# Side-chain edits in a minibinder against a NifB/NifX-related protein

The surface covered by the binder comprised a short helix, an adjoining strand and the C-terminal helical region of the target, a nitrogenase molybdenum-iron cofactor biosynthesis protein of the NifB/NifX-related group from Geobacteraceae. The 90-residue minibinder met this surface with three helices and a loop. All structures and binding outcomes were computed rather than measured.

Target sequence: MEIRVAVASSNGATVNEHFGRAKNFTIYRLVEEIWQHVEERPNLPPCNGHCHSDALLEQTATLLRDCQGVIVNQIGPGAMDTLLYRNILPFALSGSIEDALATVRDSKLFRVRNKIG

Starting binder sequence: NFLKRISKDHFKLIELKFVAVFANYGLQNNKEYLLGDIPDKKELIRDLRKAAKEYRKDILKFVRKYVKISDDEFDELTEIMIERFIDYLQ

Predicted starting complex, target first:
Amino acid sequence: MEIRVAVASSNGATVNEHFGRAKNFTIYRLVEEIWQHVEERPNLPPCNGHCHSDALLEQTATLLRDCQGVIVNQIGPGAMDTLLYRNILPFALSGSIEDALATVRDSKLFRVRNKIG
Amino acid sequence: NFLKRISKDHFKLIELKFVAVFANYGLQNNKEYLLGDIPDKKELIRDLRKAAKEYRKDILKFVRKYVKISDDEFDELTEIMIERFIDYLQ
């Protein structure tokens, strides 16, 4: 099974974006314990400083529907619940993208997710 | 038994919610149960109960979307979810 994760970053180097403000997601796939860059996916943020949109939240969840995890700096409970409904695990992390991807790879959480069903 | 009131599909969603809470609590608090060796079982249960207590309102709101559940029944569900999470880590 191929594991794909999306990363919210505005600078391509660090996990620095709140899920609701992310204008882009970088997609990685895990191949033989090595993360490979797949593509960049532009996004219309569900939260634009002054309001949030359930429709845009669902659009973002649909954009990421092929991912098993999403790495963000922060995520609110409504967005988390939307991702969970689609069996996408949110990871609230900071620091470099490389370190965040290693944390996710080395964690037991995809094993746990797969055992749920 | 309140578990009979929860469909298989709803049970899966509820369990995913607990897993996400336990995971992010562990990451935010530098707990080793996600990345390192599993600590003593008593210590692990204590940490997971602390996570469930901290996020109780959020988890209960999510669960009540799918099943009518009392506070006592929810506390029992929480203990079930803790034991299942520990089993999955092993």

Each mutant of the binder was compared with the parent sequence, meaning the best design up to that point. Edits were carried forward only when predicted binding improved.

## 1. L16N/K17Q/Y66L

With L16N/K17Q/Y66L, the complex was predicted to be far less stable. In the parent sequence, binder L16 rested on target N87, binder K17 formed a salt bridge with target D81 and lay against L84, and binder Y66 grazed target Y85. The mutant could not be placed reliably on the target. Losing both a hydrophobic side chain and a charge pair from the first helix was a plausible cause, but no edit was isolated.

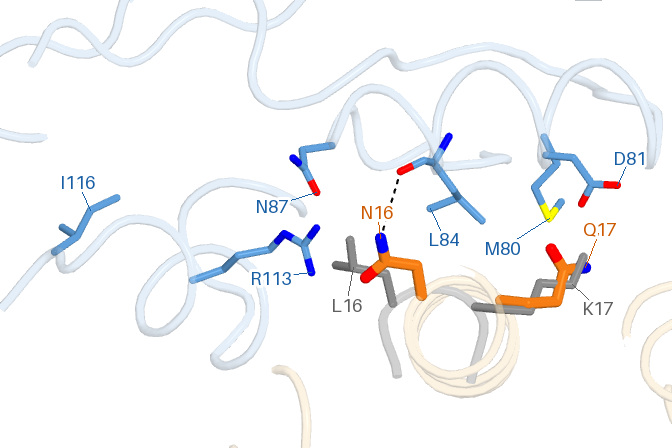
Binder edits L16N/K17Q, with old side chains in gray, new ones in orange, and target M80, D81, L84, N87, R113 and I116 in blue. These views use one predicted model apiece and draw its polar contacts as dashes; the discussion ignores those that don't recur across predictions.

## 2. L35M

Against the parent sequence, L35M was computed to be about equivalent. In the binder loop, methionine covered target T103, D106 and S107 as leucine had, suggesting that a flexible nonpolar side chain of similar size served equally well. A backbone hydrogen bond from binder Y33 to target K108 disappeared without evident cost.

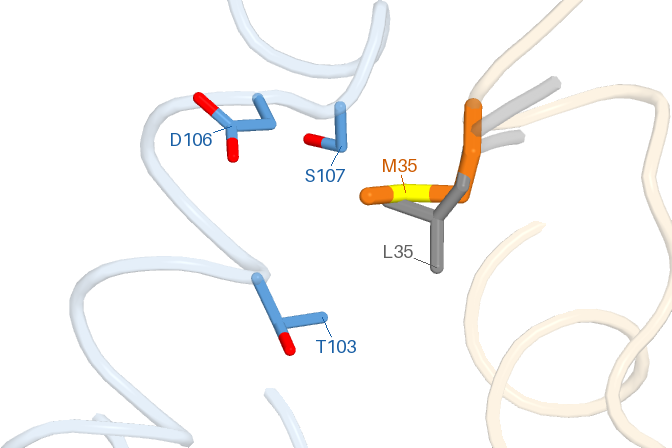
Binder edit L35M beside target T103, D106 and S107.

## 3. L27M

With L27M introduced, predicted affinity held steady. On the binder's first helix, leucine had touched target L93, whereas methionine also reached F91 and T103. Binder L35 meanwhile lost contact with target T103 and S107, so packing may have been redistributed more than increased.

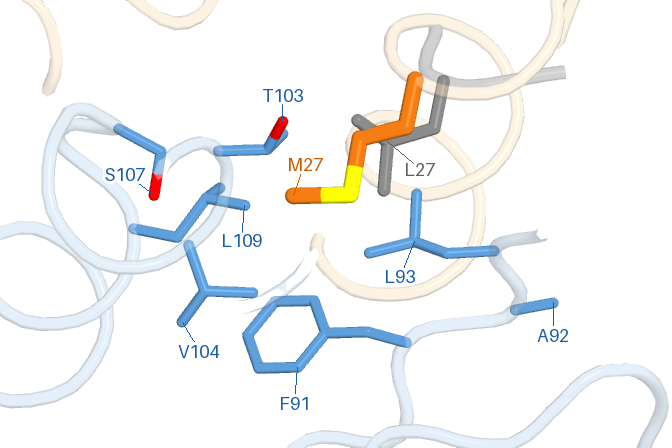
Binder edit L27M with nearby target residues, including F91, L93 and T103.

## 4. V19G

The predicted binding outlook for V19G was negative. Valine on the binder's first helix had nestled against target V112 and I116, while glycine only brushed target L109. The hydrogen bond from binder K12 to the target G117 backbone was among the other losses. Removing the side chain probably left a hydrophobic patch uncovered, and glycine may also have loosened the helix.

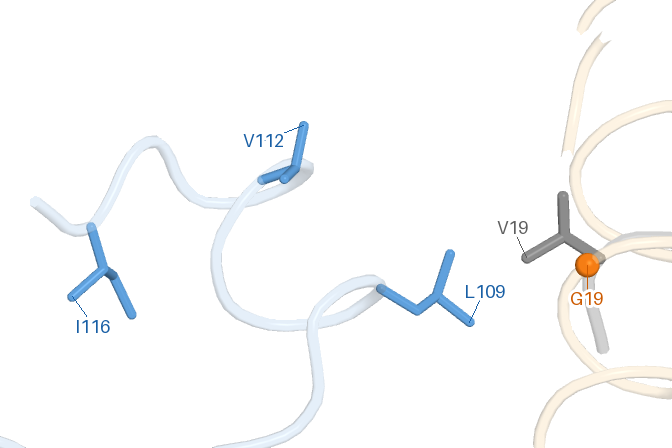
Binder edit V19G opposite target L109, V112 and I116.

## 5. L13H/L27Y/Y66F

Modelled binding moved downward after L13H/L27Y/Y66F. Binder H13 kept leucine's contact with target Y85, but binder F66 lost tyrosine's marginal one. Binder Y27 extended beyond target L93 to F91 and T103 and hydrogen-bonded to S107. Elsewhere, binder F85 separated from target V112. The larger ring at position 27 may have disturbed the wider fit, although this mutant alone could not apportion the loss.

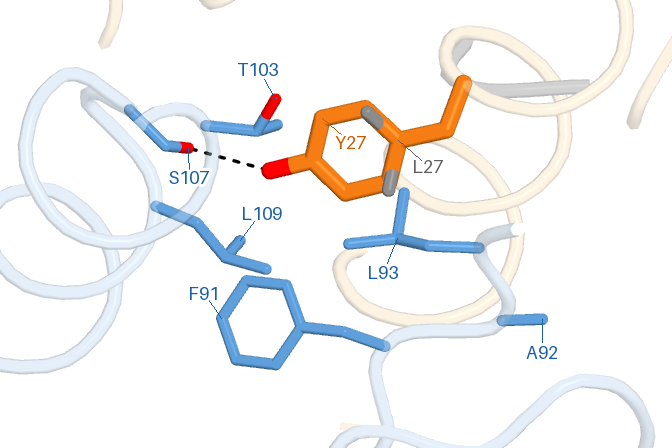
Binder edit L27Y among target F91, A92, L93, T103, S107 and L109.

## 6. L16I/A20F/D87H

Once the binder acquired L16I/A20F/D87H, the modelled complex was far less stable. Binder position 16 exchanged target N87 for L84, R113 and I116. Binder A20 had touched only target L84, whereas phenylalanine also met M80, L89 and P90. Binder position 87 lost a faint contact with target K115. Despite the added packing, binder N24 lost its hydrogen bond to the target P90 backbone. A bulky ring could have wedged the helix away from the strand, but A20F was not tested alone.

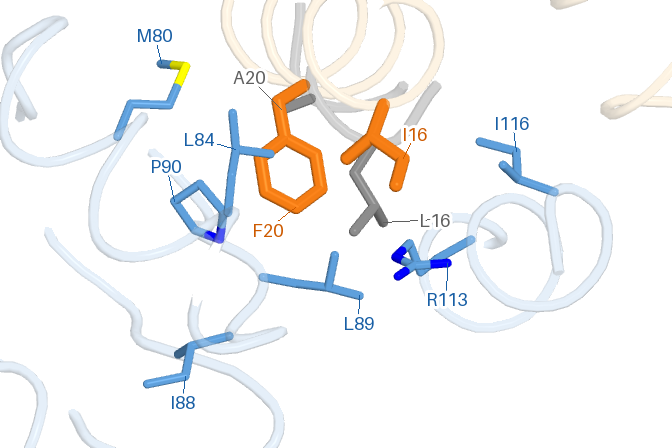
Binder edits L16I/A20F with target residues including M80, L84, L89, P90, R113 and I116.

## 7. F85W

F85W and the parent sequence were roughly equivalent in predicted binding. Tryptophan on the binder's third helix retained phenylalanine's contact with target V112 and added L109. However, binder Y88 lost its backbone hydrogen bond to target K115, and binder L35 left target T103. The larger ring appeared to fit without net benefit.

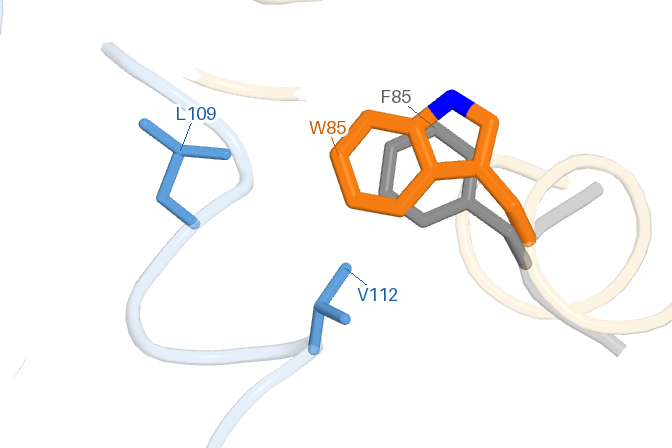
Binder edit F85W beside target L109 and V112.

## 8. Y33D

Computed affinity stayed about level with Y33D. The backbone of binder Y33 had hydrogen-bonded to target K108, whereas aspartate made no lasting target contact. The backbone pairing with target K108 also passed from binder L34 to L35, suggesting that the loop could adjust and keep its hold.

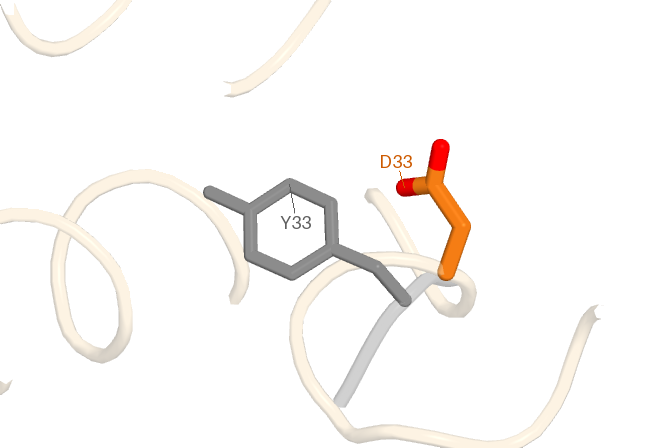
Binder edit Y33D, with no target residue near enough to be drawn.

## 9. L27Q

For L27Q, the computed binding outlook was strongly negative. Glutamine still lay against target L93 and added a hydrogen bond to the A92 backbone, but binder N24 lost its bonds to the backbone of target P90 and A92. The new amide may have competed with N24 for the strand while offering less nonpolar surface than leucine or methionine.

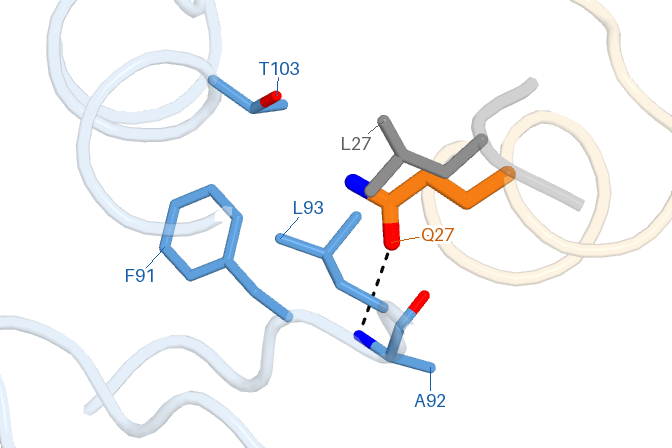
Binder edit L27Q near target F91, A92, L93 and T103.

## 10. L27Y

Predicted binding declined after L27Y alone. Beyond leucine's contact with target L93, tyrosine reached F91, T103 and L109 and hydrogen-bonded to S107. Hydrogen bonds were lost from binder K12 to target G117 and from binder Y33 and G36 to target K108. Since flexible methionine was tolerated here, the rigid, polar-tipped ring probably made its contacts at the expense of others. This edit could also have contributed to the decline in mutant 5.

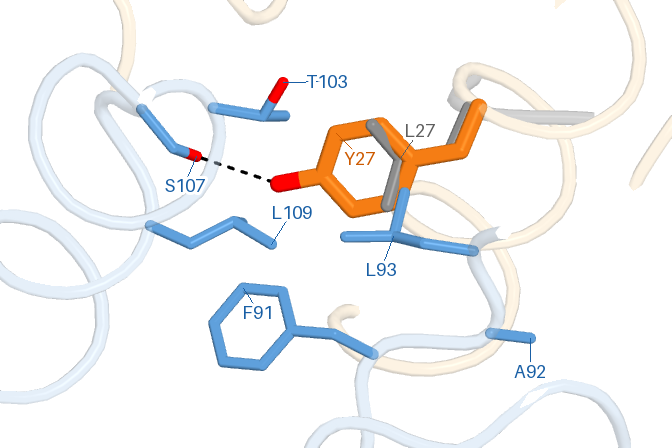
Binder edit L27Y with target F91, A92, L93, T103, S107 and L109.

## 11. L16Y/L34R/L89V

A complex carrying L16Y/L34R/L89V was expected to be far less stable. Binder Y16 kept the contact with target N87, added L89, R113 and I116, and hydrogen-bonded to R113. Binder L34 had paired its backbone with that of target K108 and leaned on L109, but arginine merely skimmed target L93 and T103. Shortening binder L89 to valine removed its contact with target K108. Losses around K108 and L109 plausibly outweighed the additions, though the edits were not separated.

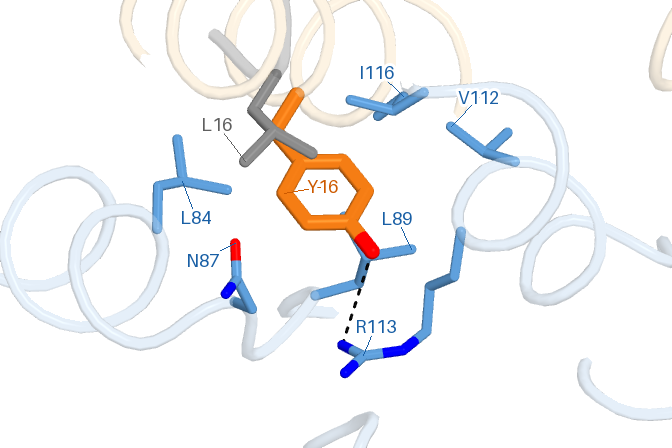
Binder edit L16Y among target L84, N87, L89, V112, R113 and I116.

## 12. V19A/A23V/I38T

Relative to the parent sequence, V19A/A23V/I38T was predicted to bind less well. Binder A19 scarcely reached target V112 and I116, which valine had covered. Binder V23 added target F91 to alanine's contact with L109, and binder T38 turned a glancing contact with target K108 into a hydrogen bond. Binder L35 withdrew from target T103 and S107. As with V19G, the result was consistent with a need for nonpolar bulk at position 19, although the other edits may have contributed.

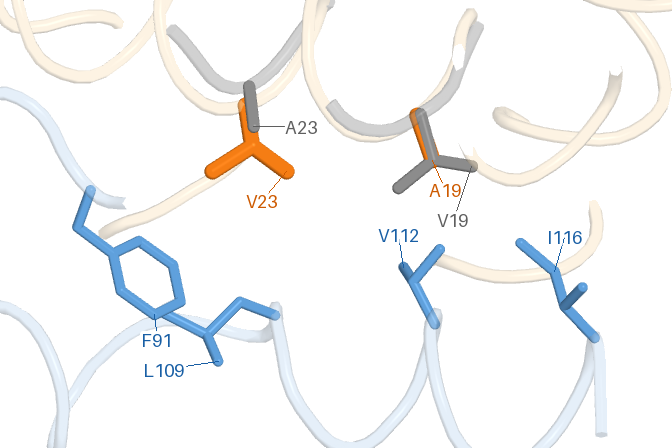
Binder edits V19A/A23V facing target F91, L109, V112 and I116.

## 13. L35F

With L35F introduced, predicted affinity rose. Phenylalanine lay on target T103, D106 and S107, just as leucine and methionine had. A backbone hydrogen bond to target K108 was lost from binder Y33 and gained from binder L89, but that exchange had also occurred in mutants that did not improve. The contacts therefore did not explain the gain; a broad, flat ring may simply have covered the patch better. L35F was carried forward into the parent sequence.

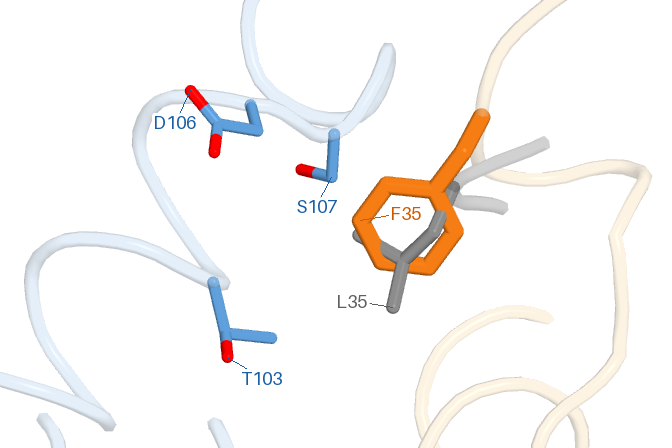
Binder edit L35F beside target T103, D106 and S107.

## 14. G36S/Y66Q/Y88K

The modelled binding outlook for G36S/Y66Q/Y88K was positive. Binder S36 preserved glycine's backbone hydrogen bond to target K108. In the current parent sequence, binder Y66 both leaned on and hydrogen-bonded to target Y85, and glutamine kept only the bond. Binder K88 stayed against target V112 and K115, giving up tyrosine's contact with I116 and its backbone bond to K115.

Elsewhere, binder E15 gained a hydrogen bond to the target G117 backbone, binder L16 reached target L84, and binder F62 reached target Y85, while binder K65 lost its salt bridge to target D81. The improvement may thus have reflected a resettling of the interface, with no single edit identifiable as the cause. All three were carried forward.

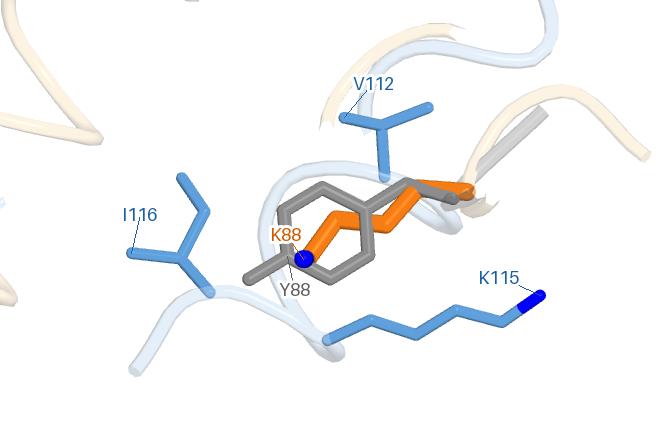
Binder edit Y88K beside target V112, K115 and I116.

## 15. I86V

After I86V, computed binding moved neither up nor down appreciably. Neither isoleucine nor valine at this position in the binder's third helix made persistent contact with the target, which probably explained why the conservative edit mattered so little.

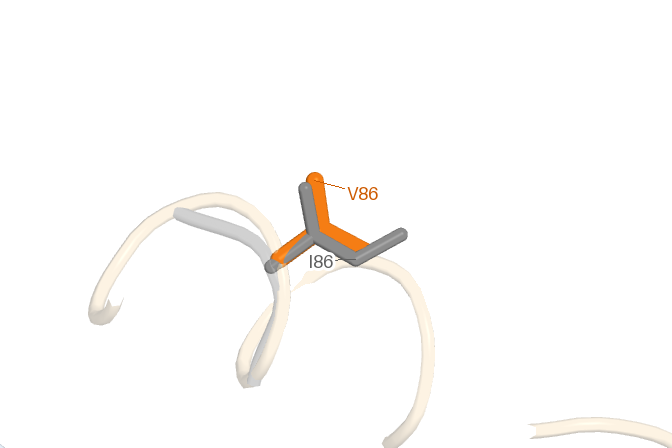
Binder edit I86V, with no target residue close enough to appear.

## 16. A23G

With A23G, the complex was predicted to be about as stable as before. Binder A23 had rested on target L109, which glycine hardly reached. Binder F85 now met target L109, and binder L16 and K88 gained target R113 and I116, respectively, while binder E15 and R84 lost hydrogen bonds to target G117. These shifts may have cancelled out, and the parent sequence kept alanine.

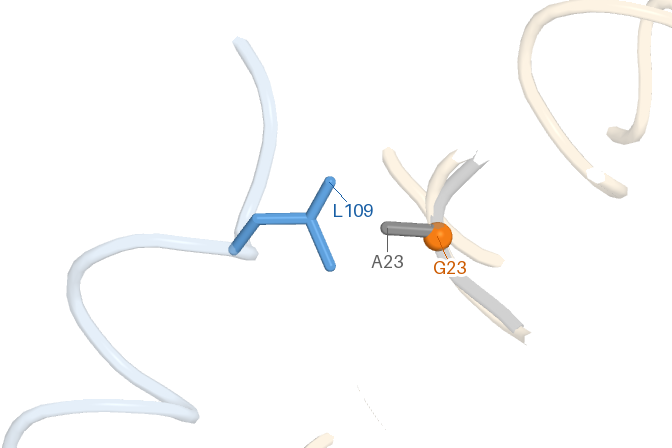
Binder edit A23G opposite target L109.

## The resulting design

The best design was mutant 14, which carried L35F/G36S/Y66Q/Y88K relative to the start. It was predicted to bind far better than the starting binder, and its interface was modelled with confidence.

Final binder sequence: NFLKRISKDHFKLIELKFVAVFANYGLQNNKEYLFSDIPDKKELIRDLRKAAKEYRKDILKFVRKQVKISDDEFDELTEIMIERFIDKLQ

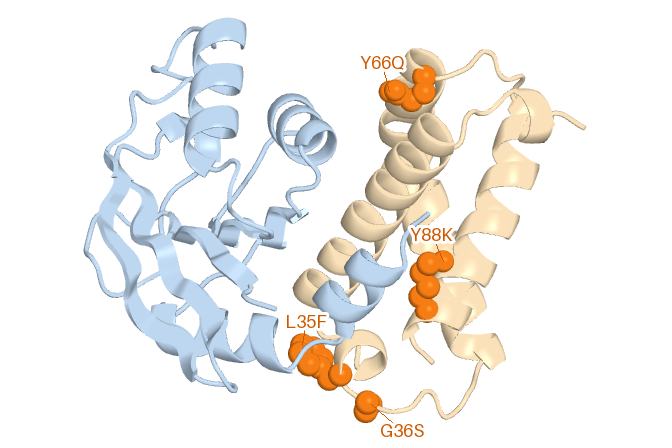
The whole final complex, with the target in pale blue, the binder in pale orange and the side chains of L35F/G36S/Y66Q/Y88K as orange spheres.

## What the target asked of a binder

The predictions favored a first helix with a closely fitted nonpolar face. Binder position 19 suited valine against target V112 and I116, and position 27 suited leucine or methionine near target F91 and L93. The best design also retained binder L16 and the small A20 against target L84, and the positive K17 opposite target D81, although these were edited only in combination. The amide of binder N24 bonded to the backbone of target P90 and A92, and disruption there accompanied large predicted losses.

In the binder loop, the predictions favored phenylalanine at position 35 over target T103, D106 and S107, the only gain traced to a single edit. They were also consistent with keeping a nonpolar L34 on target L109 and the loop's backbone bonds to target K108. Binder S36, Q66 and K88 were favored as a set, while positions 23, 33, 85 and 86 tolerated the single edits tried.

The predictions argued against shrinking binder position 19 or placing glutamine or tyrosine at 27. Less directly, they disfavored a bulky ring at 20, arginine at 34 and loss of the charge at 17. Added contacts alone were a poor guide, since several mutants that touched more of the target at the edited position lost interactions elsewhere and were predicted to bind less well.